Target, a carrier domain-containing protein: MKDKVEGIIFAAVDGLSHVLAQPVDCTAGSETALFGAEGQLDSMSLVSLIVSVEEAVEEAFGVAIVLASEKAMSARRSPFASVASLTEHVVTLIGEHAHA

Starting antibody Fv: VH: EVKLVESGGGLVQPGGSLSLSCAASGFDFSDILMTWVRQPPGKALEWLALIDNEDQGETTEYSASVKGRFTISRDNSQSILYLQMNALRAEDSATYYCTRMPIIFLGSDYWGQGTTLTVSS VL: DIQMTQSPASLSVSVGETVTITCRATKNLKNFVAWYQQKQGRSPQLLVYAAGQDGDGVPSRFSGSGSGTQFSLRINSLQSEDFGNYYCQHSDEDAFTFGGGTKLEIK

The two are predicted to dock like this:
């Protein structure tokens, strides 16, 4: 469920915002920028977000996914760039786990 | 251990062409974004080009100084990175390094030893 | 349009001294800055990533700091093997920019 995954990501971003110097501005909805040149996160807060999302996905769907594989991280246009791209990445990984 | 070994450098006349290669080992080459960086003698490092990993369609970008003259490519089955250089000029004389970027925002974690190009009349 | 101004361009110091090299950027780079050491006749090696994280095997006398538009590399208690060139670099999906370098020479 794409909507459930997006909800998990927004909750993780909200939780992270409570400990950041600047809260993440989510007014753009699914287009909210996360990581990259236009992103609101630095490298350390991205790591925190990844851990939080992986834990929440395991809790909600019963699957252990790895968001930050070498090929996911070693890309010019990262799946971590926005809420939308991260949602698609998570949905893809859940689907691959279910069909394996 | 990660290894990057450049080869193909040499002496070329202005207007000539040369192809560099970089043999990669010790990692899953097709998963990793690769770059070329050069350094003219006694001068600073200059980024030239990148090629994205296989999953990202191996898309390329170039610095303005080489766009249209240089072509980066990769052979993932052989783990080889290439730089085809055409219309060479004296200012292209440099040591050329291949590098890998496991996370583009954190820089290049491994560099080859370099191969030297001299463009001279 | 990112410009990185590295200073000083060269520095002559003695073993045991502490040095600081700086990079200034024309826009906010967050912590997307790396530092490289290049010894004479060798390829560059990563020293610092994410502005302040030491690379694997890097001696603790090297430390990076900064965020936004100003970044520093500090070398405490300089050793004879530390002489060479140092470069800062910013990289993101649209920009790949090196500083002009700092030549660190023995006095």
């Amino acid at each position: 469920m794409k909507d459930k995954v997006e909800g998990i990501i927004f909750a993780a971003v909200d939780g992270l915002s409570h400990v950041l110097a600047q809260p993440v501005d989510c007014t753009a909805g699914s287009e909210t920028a996360l990581f990259g040149a236009e992103g609101q996160l630095d490298s350390m807060s991205l790591v925190s977000l990844i851990v939080s999302v992986e834990e929440a996905v395991e809790e909600a769907f019963g699957v252990a996914i790895v968001l930050a594989s070498e090929k996911a991280m070693s890309a010019r246009r990262s799946p971590f760039a926005s809420v939308a791209s991260l949602t698609e990445h998570v949905v893809t990984l859940i689907g691959e786990h279910a069909h394996a | 251990e990660v290894k990057l070994v450049e080869s193909g450098g040499g002496l070329v006349q202005p207007g000539g062409s040369l192809s560099l290669s970089c043999a990669a080992s010790g990692f899953d080459f097709s998963d990793i974004l690769m770059t070329w960086v050069r350094q003219p003698p006694g001068k600073a490092l200059e980024w030239l080009a990148l090629i994205d990993n296989e999953d990202q369609g191996e898309t390329t970008e170039y610095s303005a100084s080489v766009k249209g003259r240089f072509t980066i490519s990769r052979d993932n089955s052989q783990s080889i990175l290439y730089l085809q250089m055409n219309a060479l000029r004296a200012e292209d004389s440099a040591t050329y390094y291949c590098t890998r970027m496991p996370i583009i925002f954190l820089g290049s974690d491994y560099w080859g030893q370099g191969t030297t190009l001299t463009v001279s009349s | 349009d990112i410009q990185m101004t590295q200073s000083p361009a060269s520095l002559s110091v003695s073993v045991g001294e502490t040095v600081t090299i700086t990079c200034r950027a024309t826009k906010n780079l967050k912590n997307f800055v790396a530092w490289y050491q290049q010894k004479q006749g060798r390829s560059p090696q990563l020293l610092v990533y994410a502005a302040g994280q030491d690379g694997d095997g890097v001696p603790s006398r090297f430390s990076g700091s900064g965020s936004g538009t100003q970044f520093s590399l500090r070398i405490n208690s300089l050793q004879s093997e530390d002489f060479g060139n140092y470069y800062c670099q910013h990289s993101d999906e649209d920009a790949f920019t090196f500083g002009g370098g700092t030549k660190l020479e023995i006095k």

The site combines helical residues (Ser43, Met44, Leu46, Val47 and Glu70 to Ser74) with loops bearing Phe35 to Gly39, Leu41, Asp42, Ala75 to Ser78 and Phe80. Antibody residues are marked VH or VL and numbered sequentially along each chain, and unmarked residues are the target's. All structures and binding effects here are inferred by computation, not observed in experiments.

The starting design is the first incumbent, and VL E93D shortens an acid in its CDR-L3 that lies against Gly36, Ala37 and Arg76 and hydrogen bonds to the Ala37 backbone. Predicted binding is about the same, so the glutamate stays. The aspartate keeps only the Arg76 contact, but a new backbone bond between VH Ile104 and Met73 may compensate.

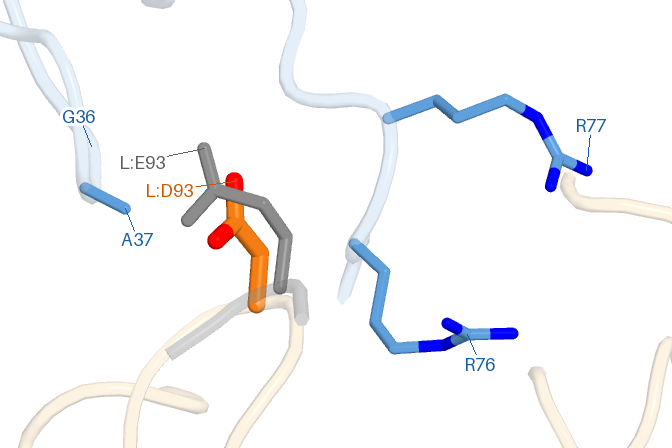
VL E93D beside Gly36, Ala37 and Arg76, with the old side chain in gray, the new one in orange and target residues in blue. Here and below, any dashes link polar atoms that lie close in one sampled model; the text follows the consensus of the predictions, so the two can differ.

VH Q56F + I104H puts rings in place of a CDR-H2 glutamine touching Ala75 and a CDR-H3 isoleucine touching Arg76. This variant ranks worse. VH Phe56 spreads over Lys71, Ala72, Ala75 and Pro79, and VH His104 bonds backbone to backbone with Met73, but VH Asn53 loses its bond to Ser74. Either change could be responsible.

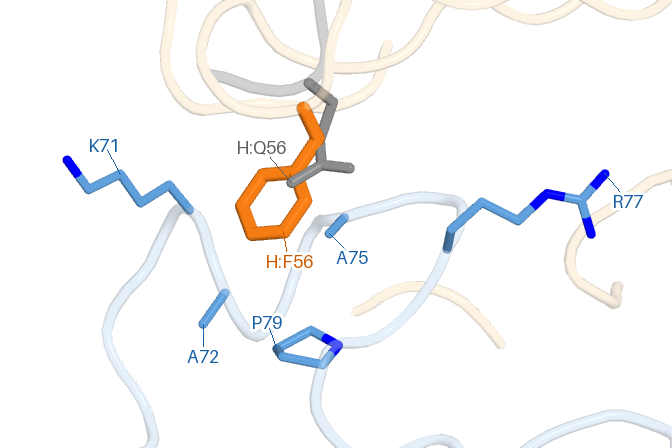
VH Q56F with Lys71, Ala72, Ala75 and Pro79.

VH L33R + D52S + N53Y alters a polar network. VH Leu33 and VH Asp52 both rest against Arg76, bonding to Ser74 and the Arg76 backbone respectively, while VH Asn53 bonds to the backbone of Lys71 and Ser74. The variant comes out far behind in the prediction, with no reliable binding pose. Removing an acid and adding a positive charge beside Arg76 is a plausible cause, though the tyrosine may contribute.

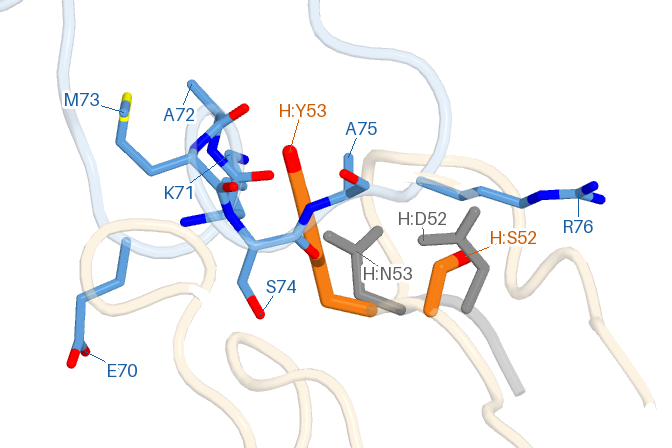
VH N53Y and D52S laid onto the earlier pose, near Lys71, Ser74 and Arg76.

VH I104A trims the isoleucine on Arg76 to a methyl group. Computed binding hardly moves, and the incumbent stands. The alanine bonds to Met73 through its backbone, VH Phe105 takes up contact with Arg76, and VH Leu106 reaches Ser43. The neighbors seem able to cover for the missing bulk.

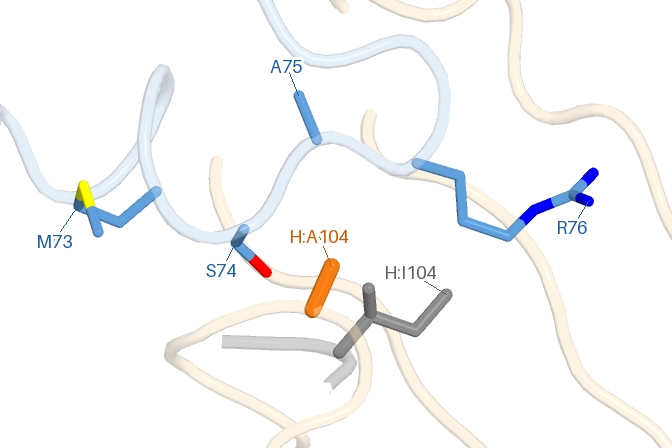
VH I104A with Met73 and Arg76.

VH P102M + I103P shifts a proline one step along CDR-H3. The old proline makes a backbone bond with Ser74, and the isoleucine leans on Met73. The pair scores above the starting design and becomes the incumbent. VH Met102 finds no stable partner and VH Pro103 keeps Met73, while VH Ile104 now meets Phe35 and Leu46 and bonds to the Met73 backbone. Proline restricts backbone shape, so moving it may turn the loop toward this hydrophobic patch, outweighing the bonds lost at Ser74.

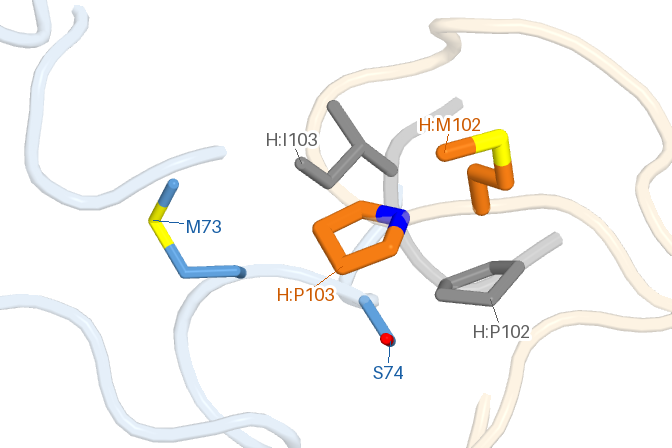
VH I103P and P102M next to Met73 and Ser74.

VH I32N + N53R with VL D92F replaces, in order, a contact with Glu70, a hydrogen bond to the Lys71 backbone and a contact with Ala37. Predicted binding is much weaker, and the complex cannot be modelled with confidence. An arginine near Lys71 could be repelled, but nothing separates its effect from the others.

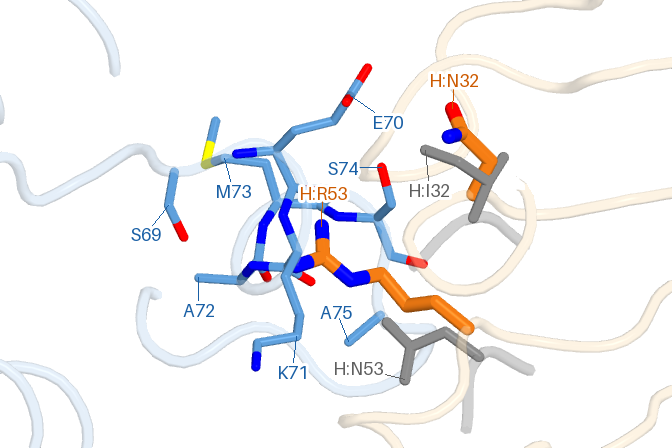
VH N53R and I32N superimposed on the earlier pose, near Glu70 and Lys71.

VH N53Q + I104F with VL D92Y enlarges the asparagine bonded to Lys71, the isoleucine among Phe35, Ser43, Leu46 and Met73, and the aspartate on Ala37. The result ranks worse. VH Gln53 adds Ser74 and Ala75, VH Phe104 reaches Phe80, and VL Tyr92 bonds to the Ala37 backbone. VH Asp52 exchanges its bond to the Arg76 backbone for a salt bridge. These contacts do not explain the drop.

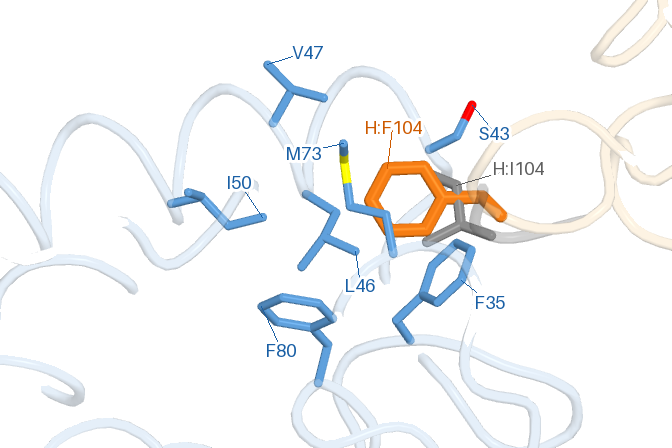
VH I104F among Phe35, Leu46, Met73 and Phe80.

VH L33P + L106Q with VL E93D changes the leucine on Arg76, a leucine grazing Ser43, and the glutamate spanning Gly36, Ala37 and Arg76. Computed binding goes down sharply. VH Pro33 touches Ser74 instead of Arg76, VH Gln106 stays peripheral, and VL Asp93 keeps its hydrogen bonds. Since VL E93D was neutral earlier, I suspect the proline, which cannot cover Arg76 as leucine does.

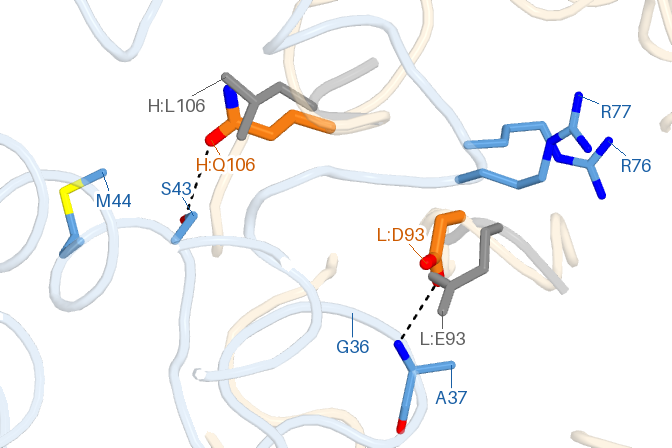
VL E93D and VH L106Q with Gly36, Ala37, Ser43 and Arg76.

VL F32L removes a CDR-L1 ring that sits against Phe35 and Asp42. It scores level with the incumbent and is not kept. The leucine still reaches Phe35, and VL Lys30 picks up Asp42, so an aromatic ring appears optional here.

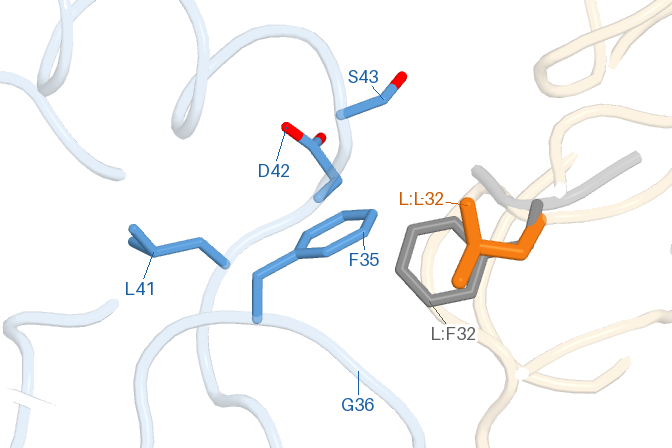
VL F32L beside Phe35 and Asp42.

VH L50E with VL N31Y swaps a leucine that only brushes Arg76 and an asparagine that touches Asp42 and bonds to the side chain and backbone of Ser43. This variant ranks far worse and yields no trustworthy pose. Tyrosine probably cannot reproduce those short polar contacts, and the glutamate may be costly to bury.

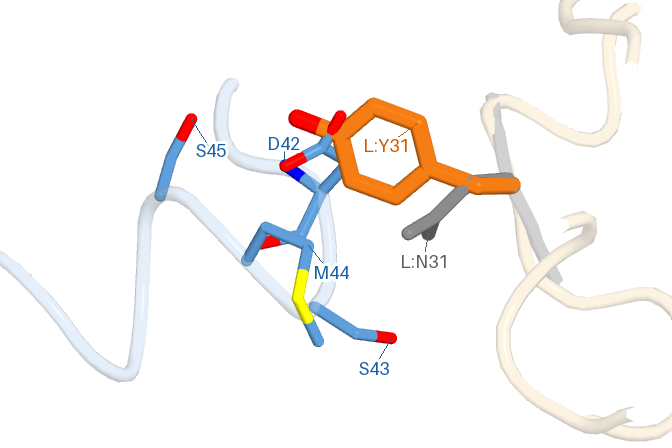
VL N31Y placed on the earlier pose, by Asp42, Ser43 and Met44.

VH L33M + L50I + D52W changes both leucines near Arg76, along with the aspartate that touches Ala75 and Arg76 and bonds to the arginine's backbone. The prediction puts it well behind. VH Met33 moves to Ser74, VH Ile50 has no lasting contact, and VH Trp52 touches Ala75 and Arg76 without the hydrogen bond. Arg76 likely suffers from losing its leucine cover and an acidic neighbor together.

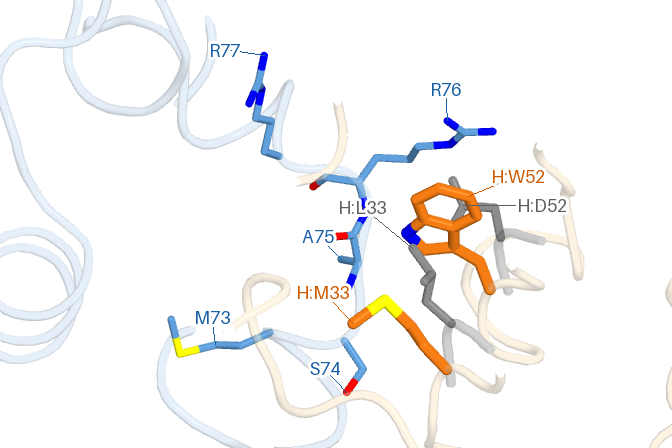
VH D52W and L33M around Ser74, Ala75 and Arg76.

VH I32H replaces the CDR-H1 isoleucine lying against Glu70. Predicted binding is weaker. The histidine hydrogen bonds to Glu70, while VL Asp94 loses touch with Ala37. A bond to an acid that water already solvates may be worth less than the nonpolar contact it replaces.

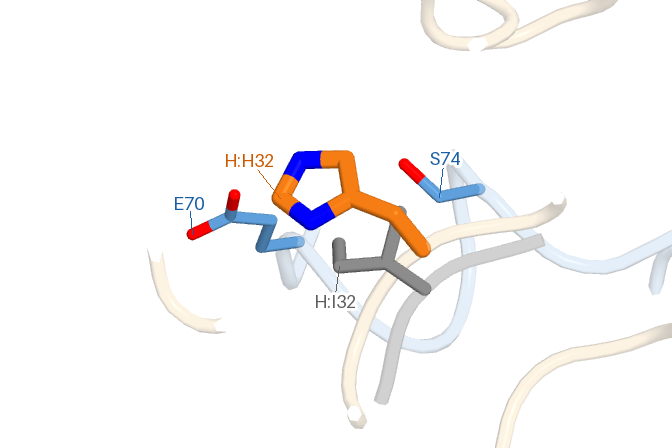
VH I32H with Glu70 and Ser74.

VL N31D puts a charge on the residue touching Asp42 and bonding to Ser43. It comes out ahead in the prediction and takes over as incumbent. The aspartate keeps the Ser43 bonds and adds one to the Met44 backbone. Exposed backbone NH groups at the start of a helix suit a carboxylate, which probably outweighs repulsion from Asp42. VL Lys30 also settles against Asp42 and may soften that repulsion.

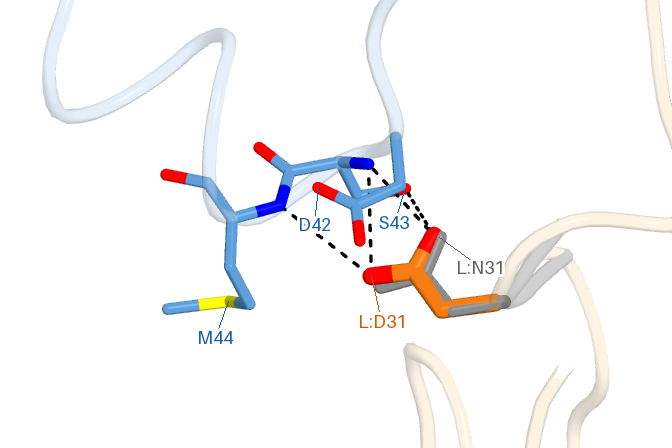
VL N31D at Asp42, Ser43 and Met44.

VH P103F trades the proline on Met73 for an aromatic side chain. The ranking is essentially unchanged, so proline remains. The phenylalanine gains Phe35 and Leu46 just as VH Ile104 loses them, which suggests that the patch has merely changed occupants.

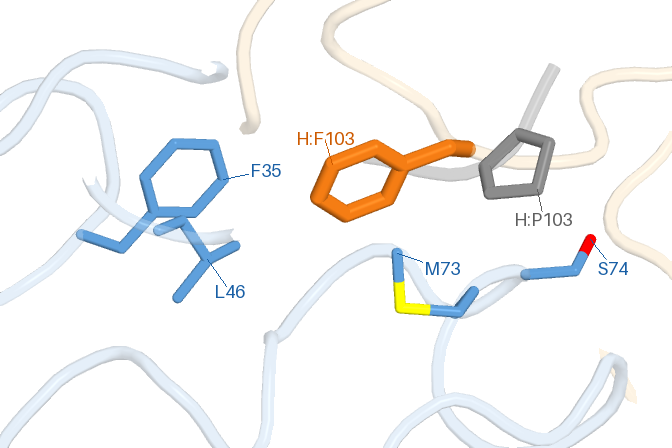
VH P103F with Phe35, Leu46 and Met73.

VH L33H changes only the leucine against Arg76. It scores far below the incumbent. The histidine bonds to the Ser74 backbone but leaves Arg76, and neighboring contacts with Glu70, Lys71 and Ala75 disappear. Like proline and methionine before it, histidine fails to hold the arginine, so leucine's shape seems to matter.

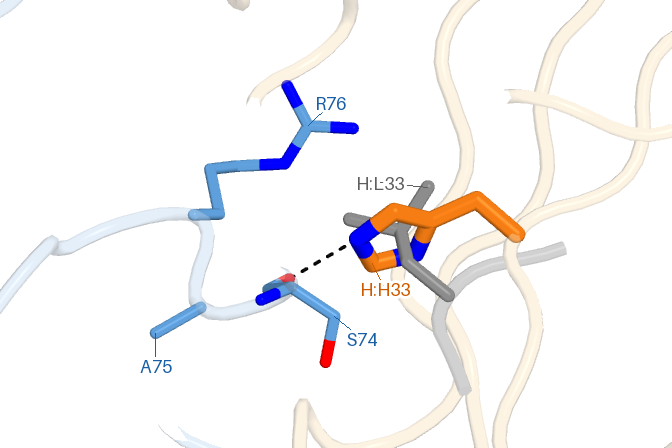
VH L33H near Ser74, Ala75 and Arg76.

VH N53Q + M101Y with VL F32M changes the asparagine bonded to the Lys71 backbone, a methionine with no consistent contact, and the ring touching Phe35, Gly36, Asp42 and Ser43. Computed binding goes up, making this the incumbent. VH Gln53 keeps Lys71 and adds Ala75, and VL Met32 retains Phe35 and Gly36. The backbones of VH Tyr101 and VH Leu33 bond to Ser74, and VH Asp52 switches to a salt bridge with Arg76. Better seating around Ser74 may explain the gain, but no single change can be credited, and VH N53Q also appeared in a losing variant.

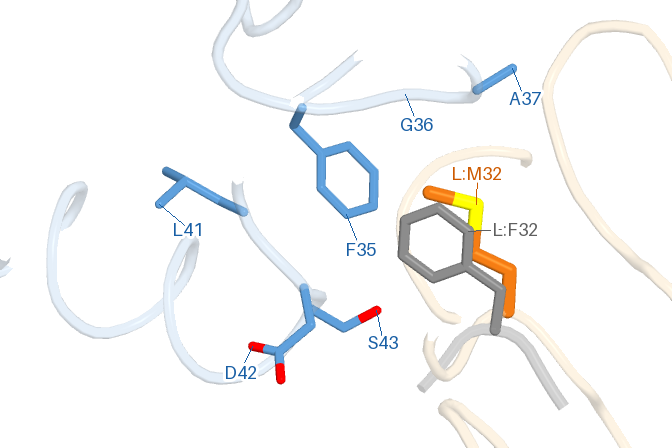
VL F32M with Phe35, Gly36, Asp42 and Ser43.

VH P103I with VL D31N restores two starting residues, replacing the proline now on Ser74 and Arg76 and the aspartate at Asp42 and Ser43. Predicted binding is far weaker. VH Ile103 touches Ser74 and Ala75 and bonds to the Met73 backbone, but VL Asn31 loses Ser43 and only skims Gly36, and VL Met32 leaves Phe35. The light chain seems to lose its anchor, although a reshaped CDR-H3 could share the blame.

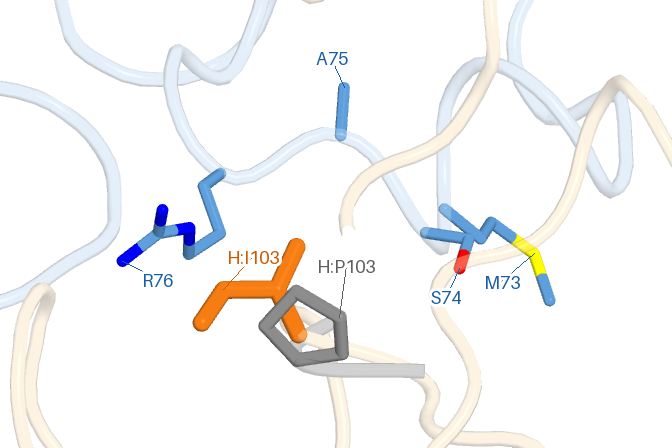
VH P103I beside Met73, Ser74, Ala75 and Arg76.

The best design overall carries VH N53Q + M101Y + P102M + I103P and VL N31D + F32M. It ranks far better than the start, with a confidently predicted interface.

Final sequence: VH: EVKLVESGGGLVQPGGSLSLSCAASGFDFSDILMTWVRQPPGKALEWLALIDQEDQGETTEYSASVKGRFTISRDNSQSILYLQMNALRAEDSATYYCTRYMPIFLGSDYWGQGTTLTVSS VL: DIQMTQSPASLSVSVGETVTITCRATKNLKDMVAWYQQKQGRSPQLLVYAAGQDGDGVPSRFSGSGSGTQFSLRINSLQSEDFGNYYCQHSDEDAFTFGGGTKLEIK

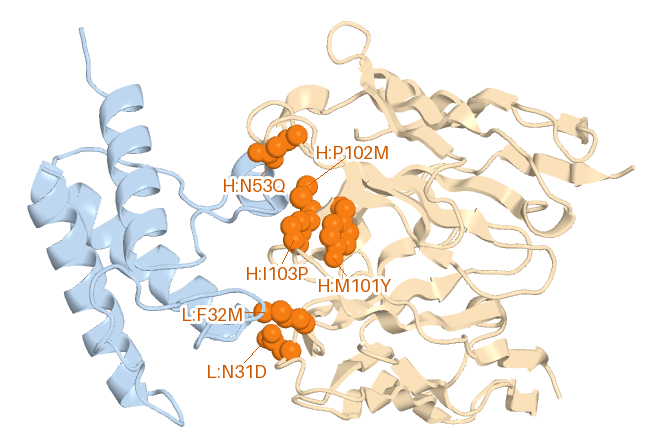
The final complex, with the target in pale blue, the antibody in pale orange and the side chains that differ from the start as orange spheres.

For this target, the predictions favor surrounding Arg76 with both nonpolar and acidic groups: leucines at VH 33 and 50, and salt bridges from VH Asp52, VH Glu61 and VL Asp94. They favor a hydrophobic CDR-H3, with VH Met102, Pro103, Ile104 and Phe105, over Met73, Ser74, Phe35, Leu46 and Phe80, supported by backbone bonds to Met73 and Ser74. A small acid suits VL 31 at Ser43, a nonpolar side chain suits VL 32 at Phe35, and an amide at VH 53 satisfies the Lys71 backbone. Glu70 is served by VH Ile32 and a salt bridge from VH Arg100.

The predictions argue most clearly against replacing VH Leu33, and also against histidine at VH 32. Removing the acid at VH 52 or putting bulky residues at VH 53 or VL 31 looks risky, though those changes were only tested in combinations. Extra rings and hydrogen bonds bring little predicted benefit when they displace a contact that already fits.